# Minibinder variants against VIN3-like protein 2

The target was the fibronectin type-III domain of VIN3-like protein 2 from Arabidopsis thaliana.

Target sequence: GSTKIRFEDVNATSLTVVLASNEIPSPPNIVHYSIWHRKVPEKDYPEKSTCTLFIPNTRFVVSGLAPASEYCFKVVSYSGTREMGVDEINVLTRSAEE

Starting binder sequence: MRKLTPAEREEKKKIDIKILMENYMSFRDLIQEDIEQAKKIKDKDVRKNMLKQKRDNKKKLLEYAKKMKQEILNQ

Predicted structure:
């Protein structure tokens, strides 16, 4: 299967990451997703991930973001310790309201 | 491919449950580390939001592990 990142409720300082996955169950292995983000034009992601999610939890609110800024998000999917896939996508936060 | 005997199938369930519990404990500990790091966030509103979500994630991991255990036992 594959995992795709999309976004909901994008505002000036927060957004919701939503994972769309055609996950194939693999008992006894736990399937999970690690998510990183970085602010463009930074080239490297932080060593520590933003969050780790597992089925059925596919939503996570990221806050504390800068307005009118471009962010790059990376998701890596795992079955147990085995990396199964990677997806990346950019998103632009809204301007701050005066 | 040869079908498992009843004895082999019961042994596989025991092995699968052991692997599941080891993986669960590993991910539980990882989420707990994330919670401890989130406590260090300076912005009160960001910290509160992160802690709430990470603690909820920890609870959902337990629920997921319990469901998977039952699926293995019911095979």
């Amino acid at each position: 299967g594959s995992t795709k990142i999309r976004f909901e409720d994008v505002n000036a300082t927060s957004l919701t990451v939503v994972l769309a996955s055609n996950e194939i169950p693999s008992p006894p292995n736990i399937v999970h997703y690690s998510i990183w983000h970085r602010k463009v034009p930074e080239k490297d992601y932080p060593e520590k991930s933003t969050c780790t999610l597992f089925i059925p939890n596919t939503r996570f609110v990221v806050s504390g973001l800068a307005p009118a800024s471009e962010y790059c998000f990376k998701v890596v999917s795992y079955s147990g310790t085995r990396e199964m896939g990677v997806d990346e996508i950019n998103v632009l936060t809204r301007s701050a309201e005066e | 491919m040869r079908k498992l005997t009843p004895a082999e199938r019961e042994e596989k369930k025991k092995i699968d449950i052991k692997i599941l519990m080891e993986n669960y404990m590993s991910f539980r500990d990882l989420i707990q580390e994330d919670i401890e790091q989130a406590k260090k966030i300076k912005d009160k509103d960001v910290r509160k939001n992160m802690l709430k979500q990470k603690r909820d994630n920890k609870k959902k991991l337990l629920e997921y592990a319990k469901k998977m255990k039952q699926e293995i036992l019911n095979q």

All structures and outcomes here were predicted by computation, and none was measured experimentally.

## 1. D16Q

Binder D16, in helix 1, lay against target P28. D16Q was annotated as neutral for predicted affinity, so the starting design remained the reference. The glutamine only grazed target P27 and P28, and the result suggested that a negative charge was dispensable beside this loop.

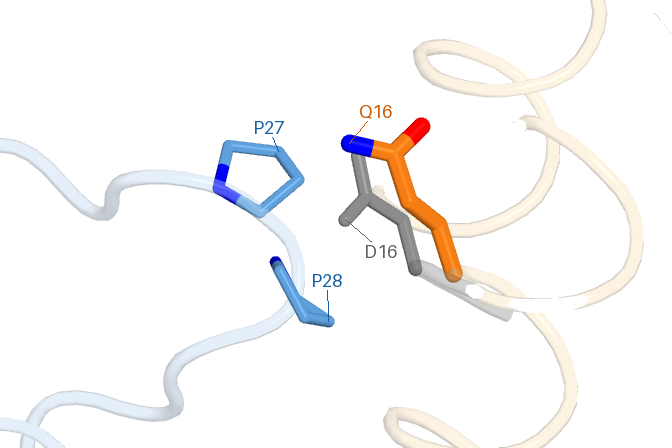
D16Q beside target P27 and P28, with the old side chain gray, the new one orange and target residues blue. Here and below, any dashes link polar atoms that lie close in one sampled model; only those that persist from model to model count as bonds in the text.

## 2. N23Q

Binder N23, in helix 1, rested on target I30. With N23Q present, the binder's hold was predicted to tighten greatly, and this variant became the reference. Q23 hydrogen-bonded to the backbone of target P28 and I30 and lay against N29 and I30. Its extra methylene probably brought the amide within reach of the loop backbone in this setting. Binder K54 lost its hydrogen bond to the backbone of target T50.

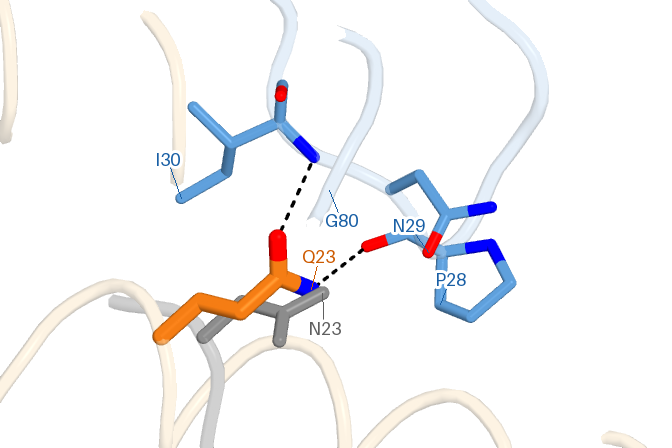
N23Q with target P28, N29, I30 and G80.

## 3. D16V/Q23Y

Binder D16 touched target P28, and Q23 bonded to the backbone of the same loop. The binder bearing D16V/Q23Y was predicted to underperform the reference by a wide margin and was dropped. V16 still met P28, while Y23 covered target P28, N29, I30 and G80 without hydrogen bonds. Losing those bonds may have mattered, but neither mutation was isolated.

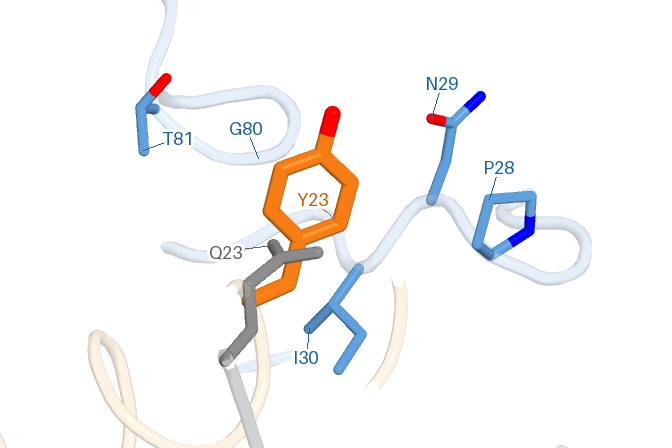
Q23Y with target P28, N29, I30, G80 and T81.

## 4. D16I/I72L

Binder D16 touched target P28, and I72, in helix 2, touched P27 and P28. Set against the reference, D16I/I72L showed inferior predicted binding and was not kept. I16 retained P28, but L72 reached only P27, and binder Y64 lost contact with target F54. Either new shape could have disturbed the fit around the prolines.

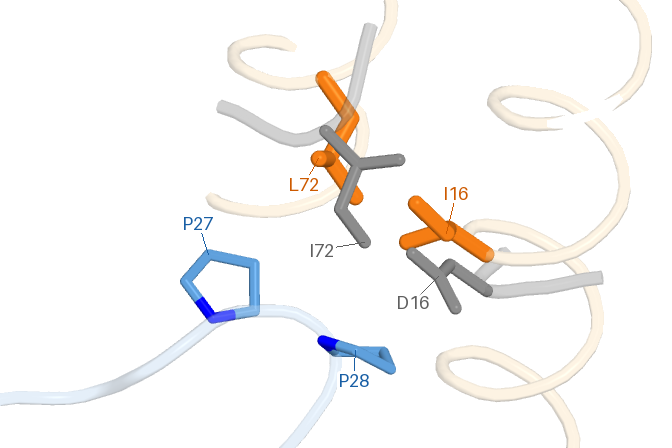
D16I and I72L beside target P27 and P28.

## 5. D34V/I72S

Binder D34, in helix 1, formed a salt bridge with target K48, while I72 covered target P27 and P28. When introduced, D34V/I72S severely impaired predicted binding, and the reference stood. The variant could not be placed reliably on the target, so its contacts were unknown. Removing the charge, the nonpolar bulk or both may have been responsible.

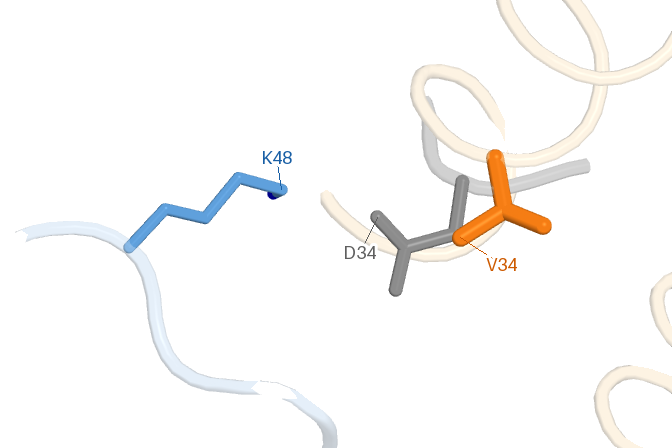
D34V near target K48, with the variant laid onto the reference's pose.

## 6. K54H

Binder K54, in helix 2, only brushed target T50, C51 and F60. In predicted binding, K54H left the binder on par with the reference and was not adopted. The histidine ring settled against C51 and F60 on the target's strands. Contacts elsewhere were both gained and lost, perhaps cancelling out.

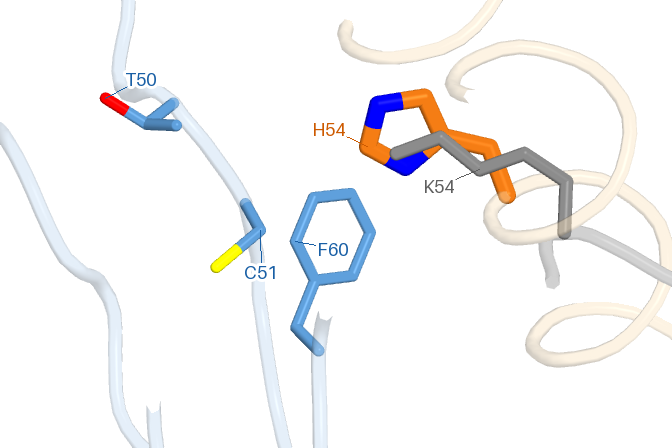
K54H with target T50, C51 and F60.

## 7. K66Q

Binder K66, in helix 2, had no lasting contact with the target. K66Q was annotated as neutral for predicted affinity, leaving the reference unchanged. The glutamine also stayed out of the interface, which probably explained the result.

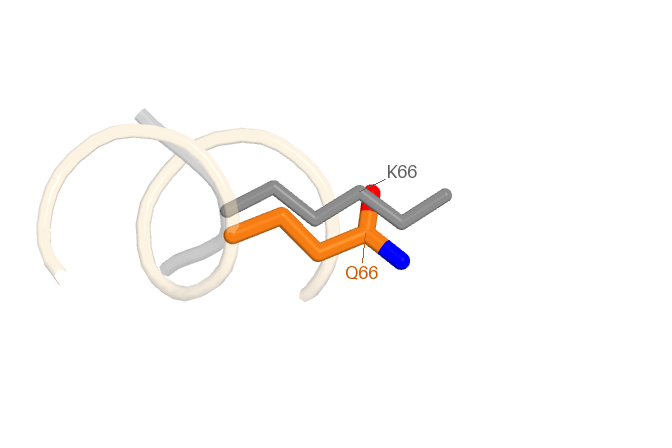
K66Q, with no target residue close enough to be drawn.

## 8. L61M/I72Q

In the binder's helix 2, L61 lay on target F54 and I72 on target P27 and P28. With L61M/I72Q present, the hold was predicted to loosen, and the pair was discarded. M61 kept F54, whereas Q72 merely skimmed P27. A polar amide plausibly suited the proline rings less well than isoleucine, although L61M could also have contributed.

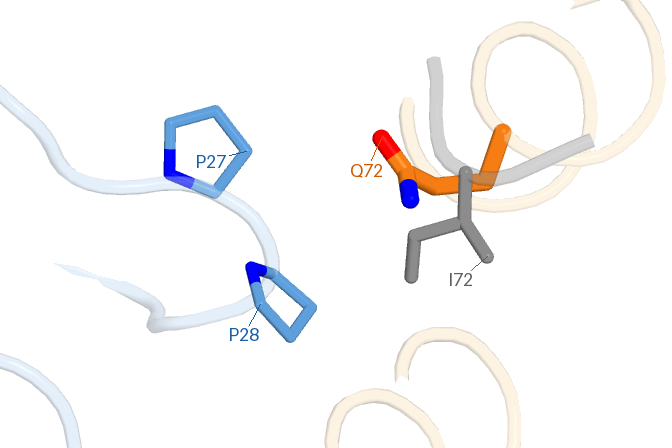
I72Q beside target P27 and P28.

## 9. K60W/M68T

In the binder's helix 2, K60 touched target N57, and M68 spanned target P27, P28 and N29. The binder bearing K60W/M68T was predicted to perform like the reference, which was retained. W60 reached target P56 as well as N57, while T68 kept only P27. A gain from the larger ring may have offset a loss from the shorter side chain, or both mutations may have mattered little.

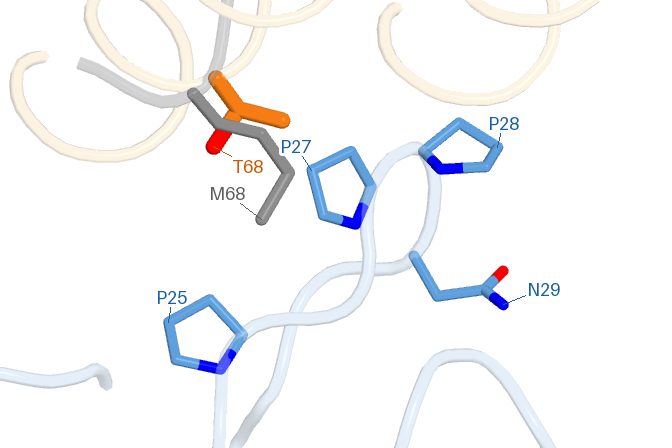
M68T with target P25, P27, P28 and N29.

## 10. Y64W

Binder Y64, in helix 2, sat among target I30, F54 and I55 and hydrogen-bonded to the backbone of V31. Compared with the reference, Y64W was far inferior in predicted binding and was rejected. W64 touched target P25, I30, I55 and P56, but lost F54 and the hydrogen bond. Binder Q23 and M68 also lost loop contacts. The bulkier indole, lacking tyrosine's hydroxyl, probably fitted poorly between loop and strand.

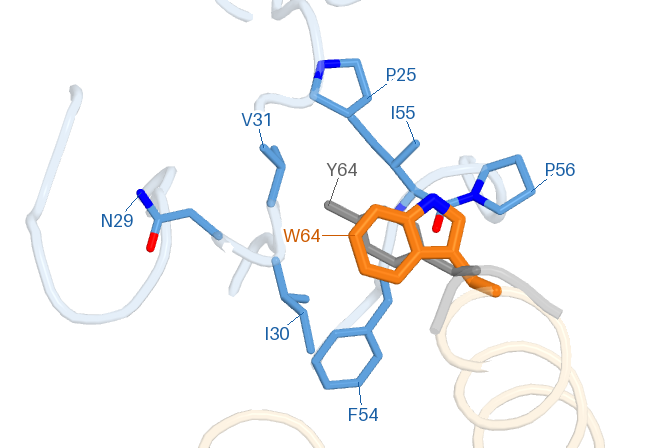
Y64W among target P25, I30, V31, F54, I55 and P56.

## 11. L20Y/Q23L

Binder L20, in helix 1, touched target I30, and Q23 bonded to the backbone of target P28 and I30. Introducing L20Y/Q23L greatly impaired predicted binding, so neither mutation was carried forward. Y20 met target P28 and I30, and L23 met I30 and G80. Leucine's side chain could not supply the hydrogen bonds, a plausible cost that was inseparable from any effect of the larger Y20.

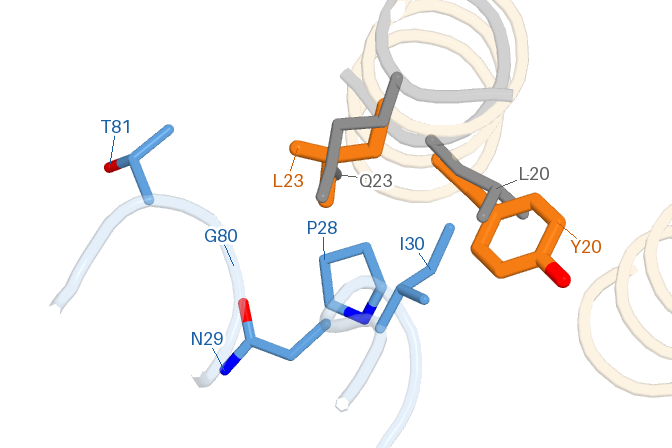
L20Y and Q23L with target P28, N29, I30, G80 and T81.

## 12. D16L

Binder D16 rested against target P28. In predicted binding, D16L made the binder inferior to the reference and was not kept. L16 still touched P28, while binder Y64 lost target F54. The local contacts did not explain the decline, but a more hydrophobic side chain was evidently no advantage by itself.

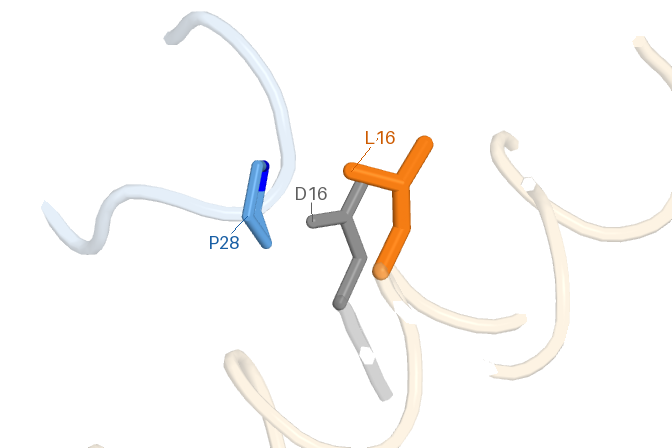
D16L beside target P28.

## 13. F27V/K54H

Binder F27, in helix 1, contacted target I30, H32 and F54, while K54 grazed target T50, C51 and F60. F27V/K54H was annotated as enhancing predicted affinity and became the new reference. V27 touched only H32, and H54 lay against C51 and F60. Binder L30 gained target H32, and binder Q23 gained target G80 and exchanged its P28 backbone bond for a bond to N29. Binder D34 lost its salt bridge to target K48.

Because K54H alone had been neutral, the gain probably required F27V, either by itself or together with H54. The smaller valine may have let helix 1 settle differently.

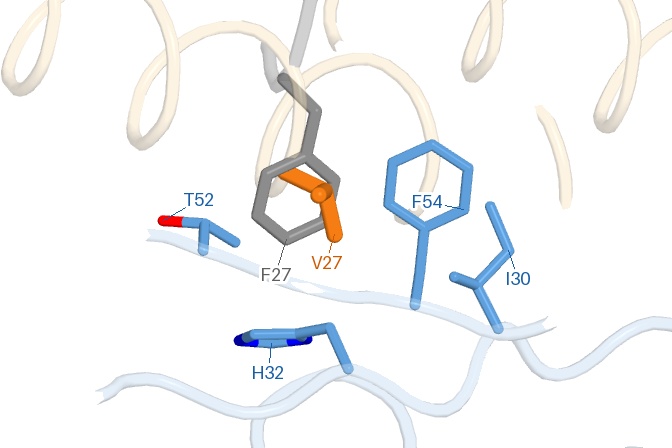
F27V with target I30, H32, T52 and F54.

## 14. D16M

Binder D16 still touched target P28 in the new reference. With D16M present, the binder's hold was predicted to stay about the same, and aspartate was retained. M16 reached both P27 and P28, while binder L30 lost target H32. Extra contact with the prolines from this position apparently brought no net benefit.

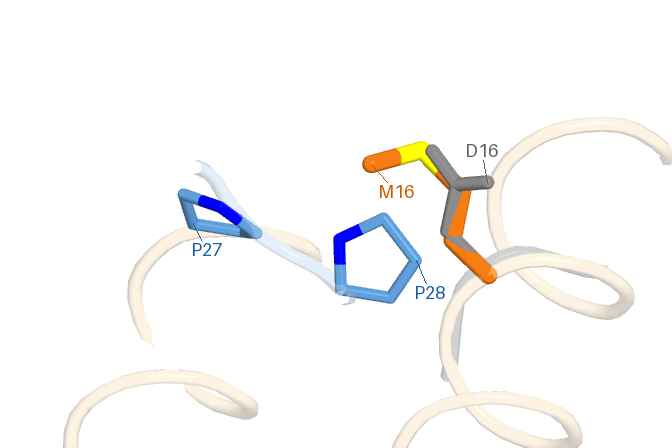
D16M beside target P27 and P28.

## 15. Q23N

Binder Q23 hydrogen-bonded to target N29 and the I30 backbone and also touched G80. The binder bearing Q23N, a return to the starting residue, was predicted to perform like the reference, which kept Q23. N23 rested on I30 without those bonds. The contacts did not explain why reversing a large gain cost so little. Glutamine's advantage may have depended on the setting before F27V/K54H.

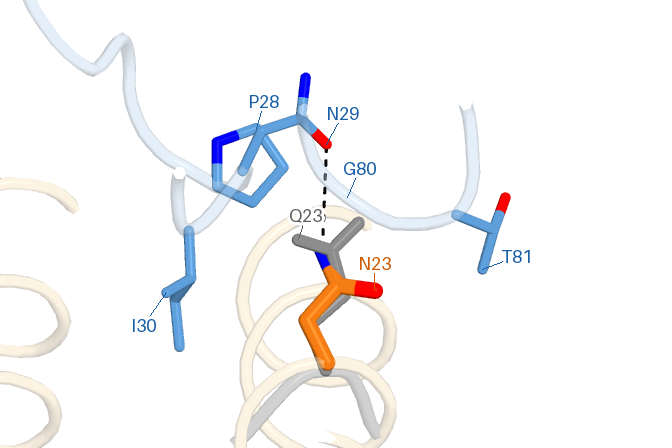
Q23N with target P28, N29, I30, G80 and T81.

## 16. E71W

Binder E71, near the end of helix 2, made only glancing contact with target P27. Set against the reference, E71W was indistinguishable in predicted binding and was not adopted. W71 lay on P27, but binder I72 lost that contact, suggesting that one side chain had simply replaced the other there.

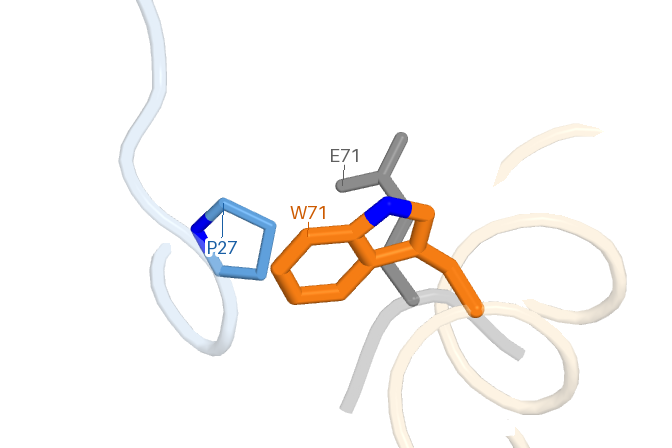
E71W beside target P27.

## 17. V27H/M50I

Binder V27 touched target H32, and M50, in helix 2, lay on target F60. When introduced, V27H/M50I sharply impaired predicted binding and was discarded. H27 contacted target I30 and H32 and hydrogen-bonded to H32, while I50 scarcely reached target F60 and S63. Binder E33 lost its salt bridge to target K48, and binder N49 its hydrogen bond to target S63. Renewed bulk at 27, shorter reach at 50 or both may have unsettled the fit along the strands.

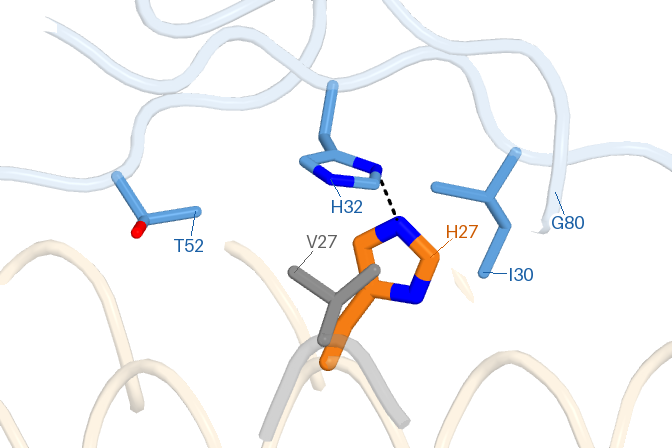
V27H with target I30, H32, T52 and G80.

## 18. E71R

Binder E71 lightly brushed target P27. In predicted binding, E71R put the binder on par with the reference, which stayed in place. Arginine's contact with P27 was just as faint, so charge seemed unimportant at this edge of the interface.

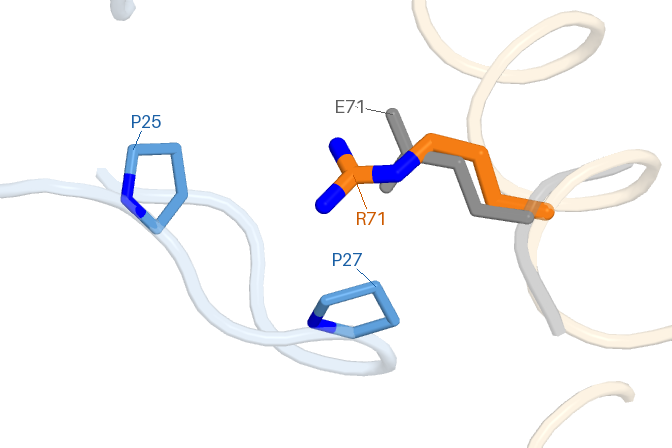
E71R near target P25 and P27.

## 19. H54L

Binder H54 lay against target C51 and F60. H54L was annotated as neutral for predicted affinity, and histidine was kept. Leucine touched the same residues, although binder L30 lost target H32. This nonpolar patch apparently accepted either a ring or an aliphatic side chain.

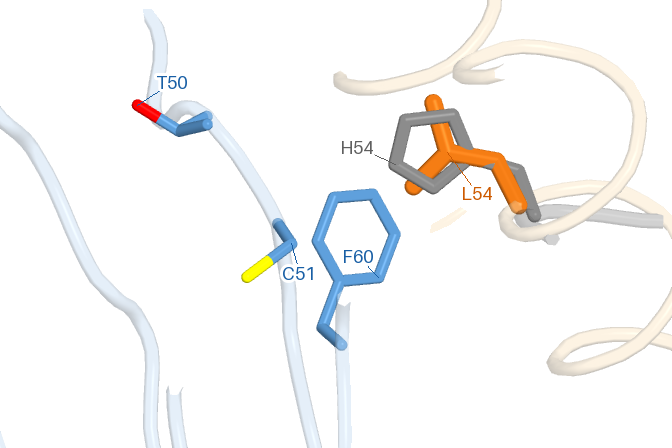
H54L with target T50, C51 and F60.

## Final design

The best design carried N23Q/F27V/K54H. It was predicted to bind far better than the starting binder, and its interface was modelled with confidence.

Final binder sequence: MRKLTPAEREEKKKIDIKILMEQYMSVRDLIQEDIEQAKKIKDKDVRKNMLKQHRDNKKKLLEYAKKMKQEILNQ

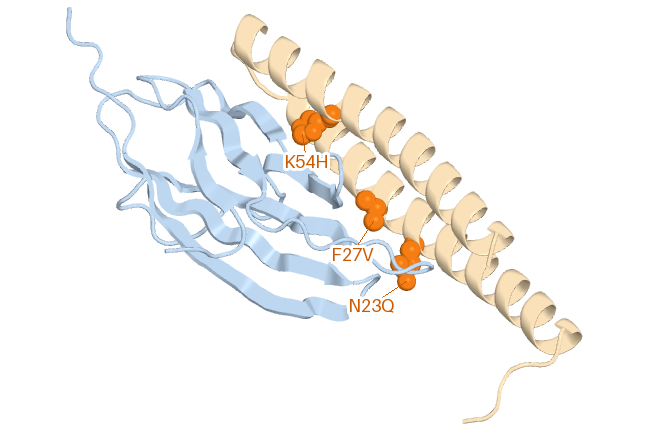
The final complex, with the target pale blue, the binder pale orange and the side chains that differ from the start as orange spheres.

## What the predictions favored

At the target's P27 to I30 loop, the predictions favored an amide at binder position 23 surrounded by nonpolar contacts from I19, L20, M68 and I72. Glutamine reached the loop backbone and gave the largest gain, although asparagine did about as well once F27V/K54H was present. Between this loop and target F54 and I55, position 64 strongly favored tyrosine, which combined ring contacts with a backbone hydrogen bond, over tryptophan.

Along the target's strands, the favored design had a small nonpolar valine at binder position 27 against target H32, and histidine or leucine at 54 against target C51 and F60. Binder M50 covered target F60, and binder L61 covered target F54. Polar contacts ran from binder E33 to target K48, from D34 to target S49 and T52, and from N49 and Q53 to the target V61 backbone, though none of these polar residues was varied alone.

The predictions argued against Y64W and D16L individually. They also disfavored pairs that put tyrosine or leucine at 23, replaced I72, or combined V27H with M50I, though in those cases no single mutation could be blamed. Binder positions 66 and 71 tolerated the substitutions tried, and position 16 tolerated glutamine or methionine, but adding hydrophobic bulk at 16 or 71 brought no predicted gain.